# Substitutions in a minibinder against ParE

The target is the plasmid stabilization system protein ParE from Flavobacteriaceae.

Target sequence: MKYTVKFEEGTLDNFLDAIAYYEKISNNLSDRFKNEFWAKIDTIKERPLHYQIRYKGIRVPHTKIFPFGIHFIVDGTTIRVLKILHHKQYYK

Starting binder sequence: MILEEVKEILEKLDKDDVFLYAEYLKGEEFSKAYIDDGKLTKDELIEEVMNYMREYPDDEDVDYVIENILELR

Predicted structure:
Amino acid sequence: MKYTVKFEEGTLDNFLDAIAYYEKISNNLSDRFKNEFWAKIDTIKERPLHYQIRYKGIRVPHTKIFPFGIHFIVDGTTIRVLKILHHKQYYK
Amino acid sequence: MILEEVKEILEKLDKDDVFLYAEYLKGEEFSKAYIDDGKLTKDELIEEVMNYMREYPDDEDVDYVIENILELR
């Protein structure tokens, strides 16, 4: 059975902030980030349980080179994306 | 030896790719300074990456970045 993805309220803000951030660096990076993010979401949807739990049921795969972690939990057949954060910001 | 290969590969990448490796290692604060204080050249970005790797050879993030770069060979 396939999983469905639900983005928590602040998650879209995280995503838009990252896009705006990379746009200040280059439009090419912003476009690459969008593409890698959605490709990663598709990969997560297919096999969410392959990602190691880091804490409290939360799994944190990263995009390939972009330093952002996608924080999600598996709730039955629903994948709940909680946060999209720079990997060094988690520890603040 | 490994770091020499890493540097040679970085020299062949686009500046934006080198920037992403520097950001991965040094964090968002580095990127804000890059935007606000004047963008570094590609060679300067490479040096930022190499200096970080030399200073923190046991850092798990350094291991990840080295593996990622070497896969580009």

All structures and substitution effects described here come from computation, and none has been measured experimentally.

## Variant 1: D16→I

D16→I ranks far worse than the starting design, which remains the baseline. In binder helix 2, D16 hydrogen-bonds to target S26 and rests against target L29. Isoleucine has no side-chain group for that bond, which may account for the loss, but the variant's placement on the target is too uncertain to show its contacts.

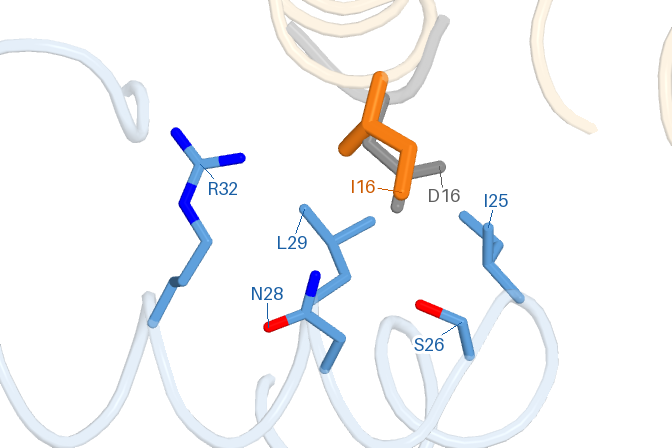
D16→I near target S26 and L29, with the old side chain in gray, the new one in orange and target residues in blue. The close-ups each come from a single predicted structure, whose polar contacts are dashed; the text goes by what most predictions agree on, which may be fewer bonds.

## Variant 2: Y24→W

Y24→W gives a better predicted binder and becomes the baseline. The tyrosine, in helix 2, lies against target P67 and H87 and makes a backbone hydrogen bond to H87. Tryptophan keeps these contacts and extends over target K64, I65 and F66, while binder E71 gains a salt bridge to target K64. The larger ring probably covers this partly nonpolar surface more fully.

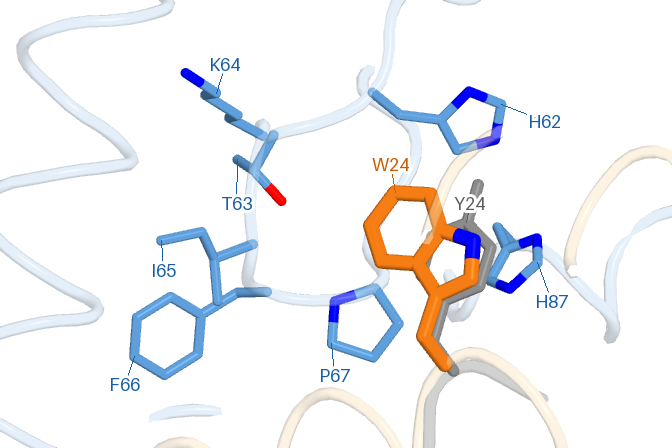
Y24→W beside target K64, I65, F66, P67 and H87.

## Variant 3: D16→E

D16→E ranks about level with the baseline and is not adopted. Glutamate preserves the hydrogen bond to target S26 and the contact with L29, and adds a bond to target N28 without evident benefit. Taken with the isoleucine result, this suggests that a hydrogen-bonding carboxylate matters more here than its exact reach.

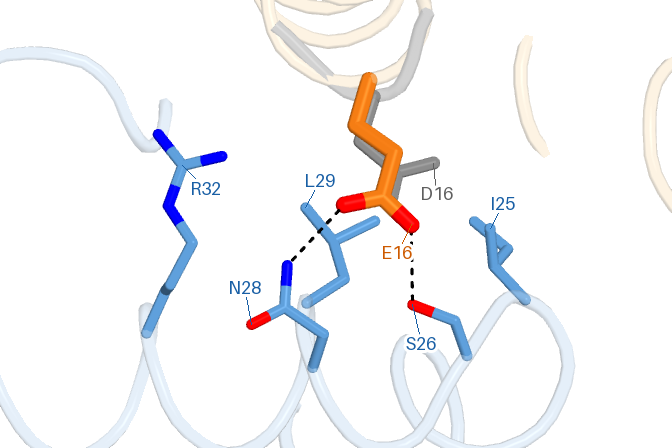
D16→E with target S26, N28 and L29.

## Variant 4: S31→G

S31→G outperforms the baseline in silico and is carried forward with W24. Serine in helix 3 both touches and hydrogen-bonds to target Y21, whereas glycine only grazes it. Elsewhere, binder Y64 gains contact with target H62. The local loss of contacts does not explain the improvement, although removing the side chain may let the helix settle more comfortably.

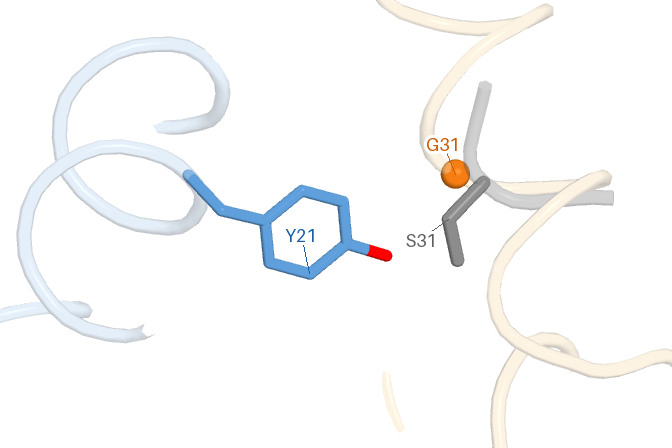
S31→G next to target Y21.

## Variant 5: K32→F

K32→F is predicted to bind much more weakly, so lysine stays. K32, in helix 3, scarcely reaches target Y21, while phenylalanine lies against target Y21 and F68. Binder E23 also gains a backbone hydrogen bond to target H86. However, binder E28 loses its packing against target Y21 and H86, and binder Y34 parts from target I25. The bulky ring appears to win its contacts by displacing more useful ones.

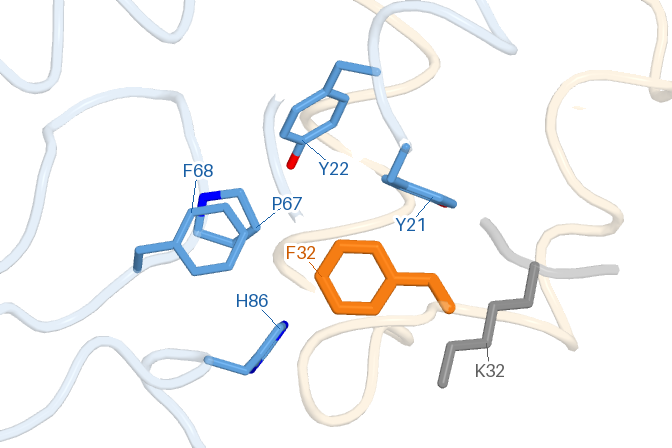
K32→F with target Y21, F68 and H86.

## Variant 6: E28→S

With E28→S, the design ranks far below the baseline. E28, in helix 3, lies along target Y21 and H86 and hydrogen-bonds to target Q89. Serine retains only a marginal contact with H86, and binder W24, Y34 and I35 lose contact with target H62, I25 and Y21, respectively. Serine is probably too short to span the gap, with effects that spread across the interface.

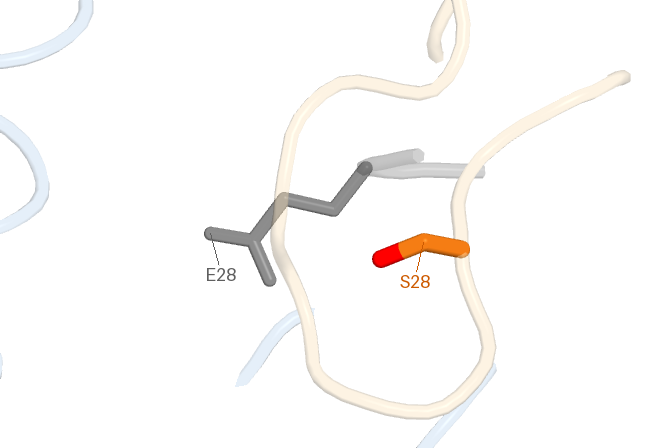
E28→S, with the old binder superimposed on the new pose and no target residue near enough to draw.

## Variant 7: E23→N

E23→N makes a far poorer predicted binder and is set aside. From helix 2, E23 hydrogen-bonds to target Y21 and Y22 and nestles among those rings, P67 and H86. Asparagine makes only a backbone hydrogen bond to target H86. Binder E28 and Y34 lose packing, while binder F19 meets target Y21 and binder F30 meets target N14 and A18. This rearrangement suggests that glutamate's reach to the tyrosines helps hold the binder in register.

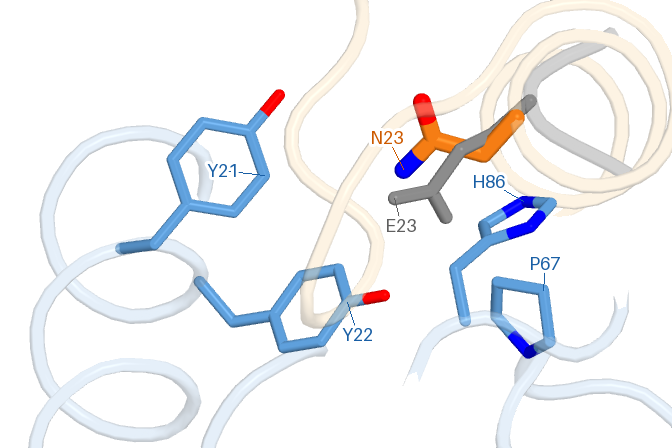
E23→N among target Y21, Y22, P67 and H86.

## Variant 8: L20→Y

L20→Y underperforms the baseline by a wide margin in silico. L20 projects from helix 2 into a hydrophobic patch formed by target Y22, L29, I65 and F66. Tyrosine keeps I65 and F66 but exchanges Y22 and L29 for target R32. Although binder D16 gains a hydrogen bond to target N28, binder E23 loses target P67, and binder W24 loses target H62 and K64. The long, rigid ring seems unable to fit where leucine sits.

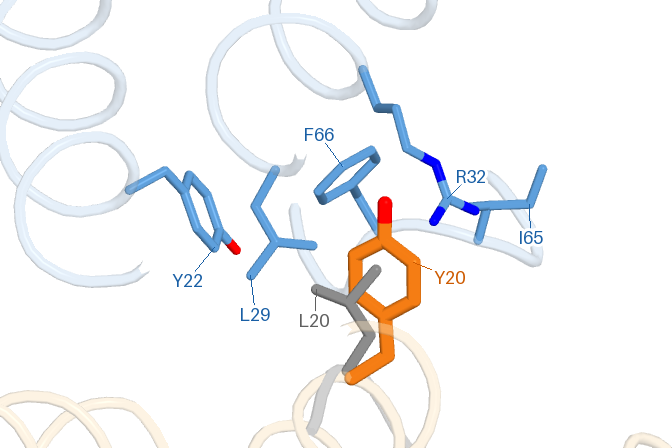
L20→Y with target Y22, L29, R32, I65 and F66.

## Variant 9: L20→H

L20→H ranks far worse, and leucine is retained. Histidine touches target I65 and hydrogen-bonds to its backbone, but gives up target Y22, L29 and F66. Binder W24 also loses target H62, K64 and I65. Both ring replacements point to a preference for a branched, nonpolar side chain, whose fit a new hydrogen bond apparently cannot replace.

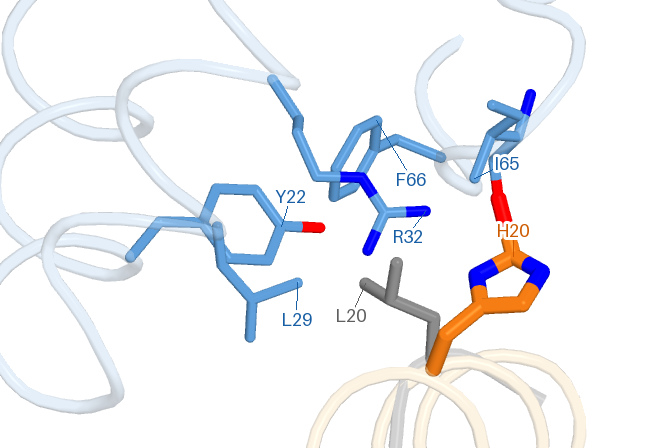
L20→H with target Y22, L29, I65 and F66.

## Variant 10: E28→Q

E28→Q is expected to hurt binding severely and is not kept. Glutamine is nearly the size of glutamate, yet it loses target Y21 and only brushes target H86 and Q89. Binder E23 gains a backbone hydrogen bond to H86, but binder Y34 loses target I25, and binder I35 loses target Y21 and K24. Length alone therefore seems insufficient, and the charged carboxylate is probably important.

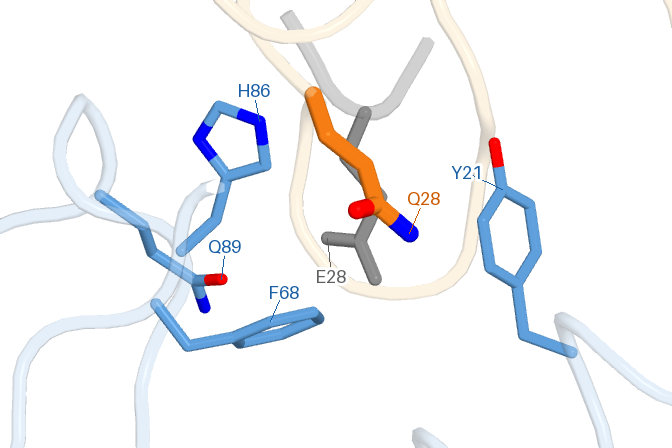
E28→Q near target Y21, H86 and Q89.

## Variant 11: T41→S

T41→S leaves the ranking essentially unchanged, and the baseline stands. Neither residue makes a lasting contact with the target from this binder loop, so removing a methyl group has little apparent bearing on recognition.

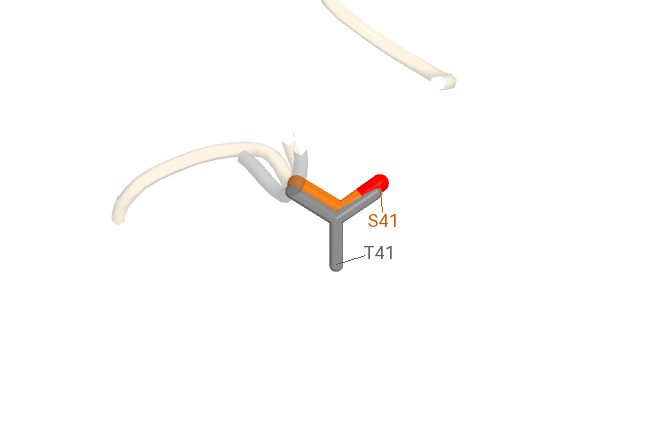
T41→S, with no target residue close enough to be shown.

## Variant 12: K26→I

K26→I is predicted to bind about as well as the baseline, which keeps its lysine. At this helix 2 position, either side chain makes only glancing contact with target K88. Neither the positive charge nor the added hydrophobic surface seems to count for much.

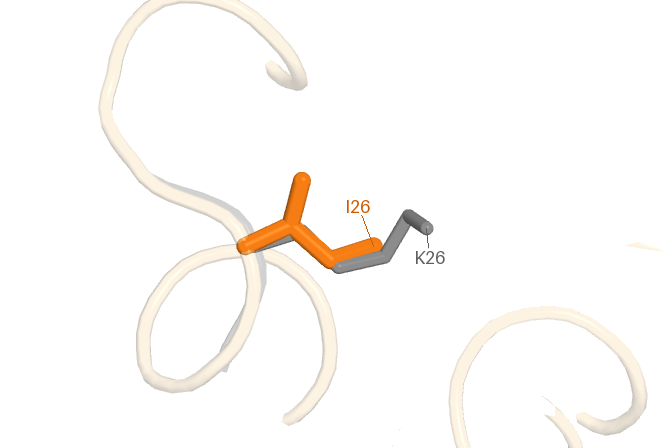
K26→I, with no target residue within drawing range.

## Variant 13: D61→L

D61→L is a poorer predicted binder and is dropped. D61, in helix 5, forms a salt bridge with target K88, which leucine trades for packing against target H87. Binder W24 gains a hydrogen bond to the backbone of target I65, but binder L20, W24 and Y64 lose their packing against target I65, K64 and H62, respectively. A charge partner for K88 appears more useful than the nonpolar contact.

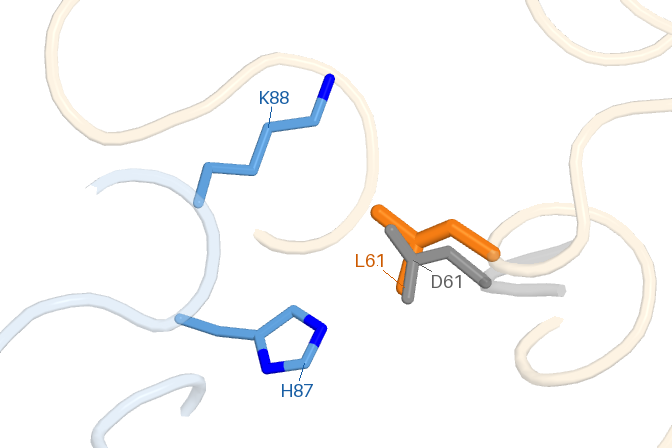
D61→L beside target H87 and K88.

## Variant 14: E28→H

E28→H ranks far worse than the baseline, so glutamate remains. Histidine preserves packing against target Y21 and H86 and adds target F68, but lacks the hydrogen bond to target Q89. Binder E23 gains a backbone bond to H86 while losing its packing against target Y21, and binder Y34 and I35 lose target I25 and K24, respectively. Serine, glutamine and histidine all remove the carboxylate and all loosen helix 3 contacts, suggesting that the acid helps position this helix.

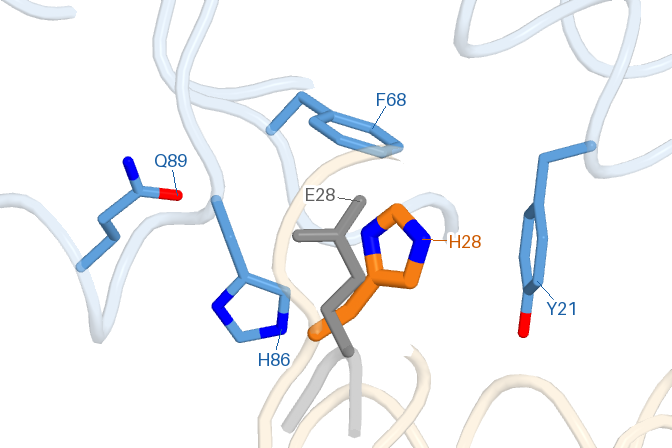
E28→H with target Y21, F68, H86 and Q89.

## Variant 15: Y64→S

Y64→S is predicted to bind more weakly and is not adopted. Binder Y64, in helix 5, rests against target H62 and hydrogen-bonds to the backbone of target K64. Serine makes no persistent target contact, and binder W24 loses target H62, K64 and I65. New contacts with target K88, a salt bridge from binder D59 and packing from binder D61, do not compensate. Tyrosine may both reach this target loop and steady it against W24.

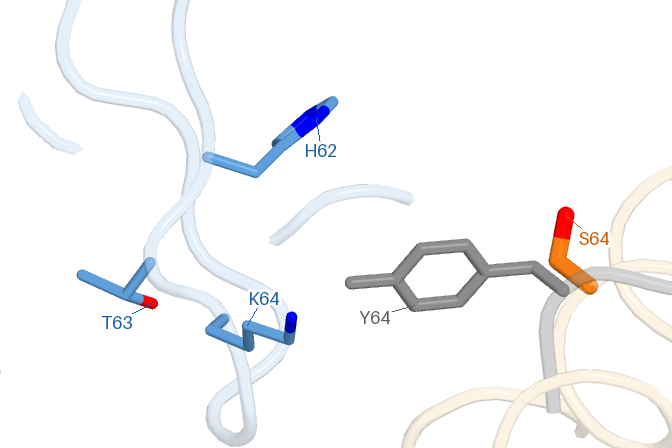
Y64→S near target H62, T63 and K64.

## Variant 16: N68→L

N68→L ranks better and joins W24 and G31 in the baseline. Asparagine in helix 5 hardly meets target K64, whereas leucine packs against it. Lysine has a long hydrocarbon stem beneath its charged tip, and leucine plausibly covers that stem while leaving the tip free to pair with binder E71.

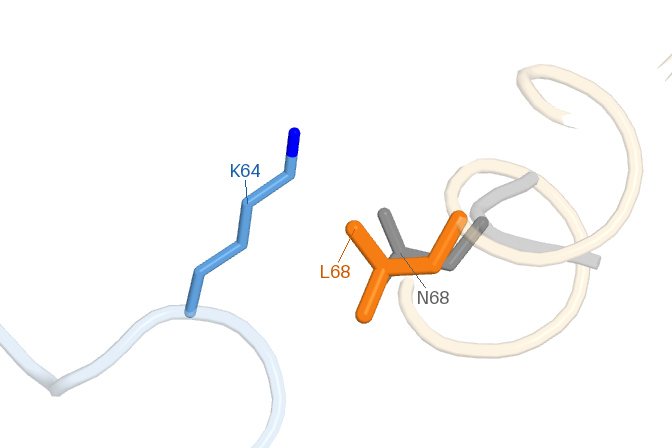
N68→L beside target K64.

## Variant 17: E23→N

E23→N, now made in the baseline containing L68, greatly underperforms in silico. The hydrogen bonds to target Y21 and Y22 disappear along with packing against those rings and P67, leaving a backbone bond to target H86. Binder F19 gains target Y21 and binder F30 gains target D17 and A18, while binder E28, Y34 and I35 each lose packing. The similar response in both backgrounds supports a positioning role for glutamate.

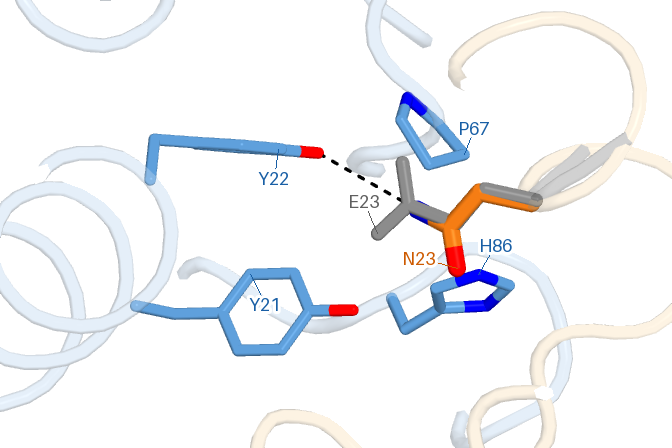
E23→N with target Y21, Y22, P67 and H86.

## The resulting design: Y24→W/S31→G/N68→L

The best design overall carries Y24→W/S31→G/N68→L. It ranks far better than the starting binder, and its interface is predicted with confidence.

Final binder sequence: MILEEVKEILEKLDKDDVFLYAEWLKGEEFGKAYIDDGKLTKDELIEEVMNYMREYPDDEDVDYVIELILELR

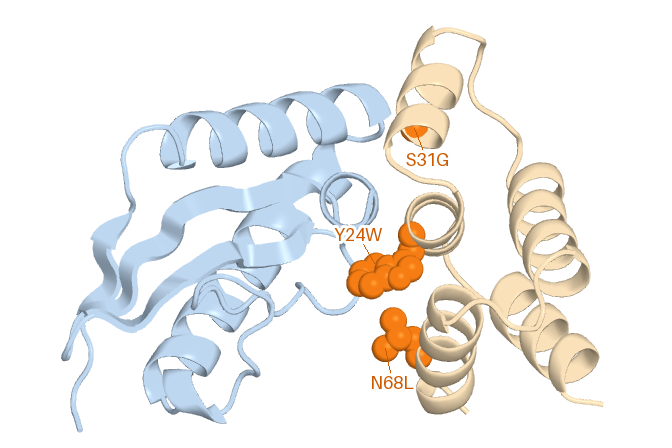
The whole final complex, with the target in pale blue, the binder in pale orange and side chains that differ from the start as orange spheres.

## What the predictions favor against ParE

Binder helix 2 carries the center of the modelled interface. The predictions favor leucine at position 20 for the patch of target Y22, L29, I65 and F66, glutamate at 23 for target Y21 and Y22, and tryptophan at 24 to cover target K64 through P67 and H87. Position 16 accepts either acidic residue as a partner for target S26.

In helix 3, they favor glycine over serine at 31, and glutamate at 28 against target Y21 and H86. E28 no longer hydrogen-bonds to target Q89 in the final model, so that bond alone is unlikely to explain the preference. In helix 5, the favored arrangement pairs aspartate at 61 with target K88 and surrounds target K64 with tyrosine at 64, leucine at 68 and the untested glutamate at 71. Binder positions 26 and 41 are indifferent to the substitutions tried.

The predictions argue against polar rings at binder position 20, phenylalanine at 32, a short side chain at 64, and loss of the carboxylate at 16, 23, 28 or 61. They also disfavor gaining a local contact at the expense of established packing, especially that of binder W24 on the target loop and binder Y34 on target I25.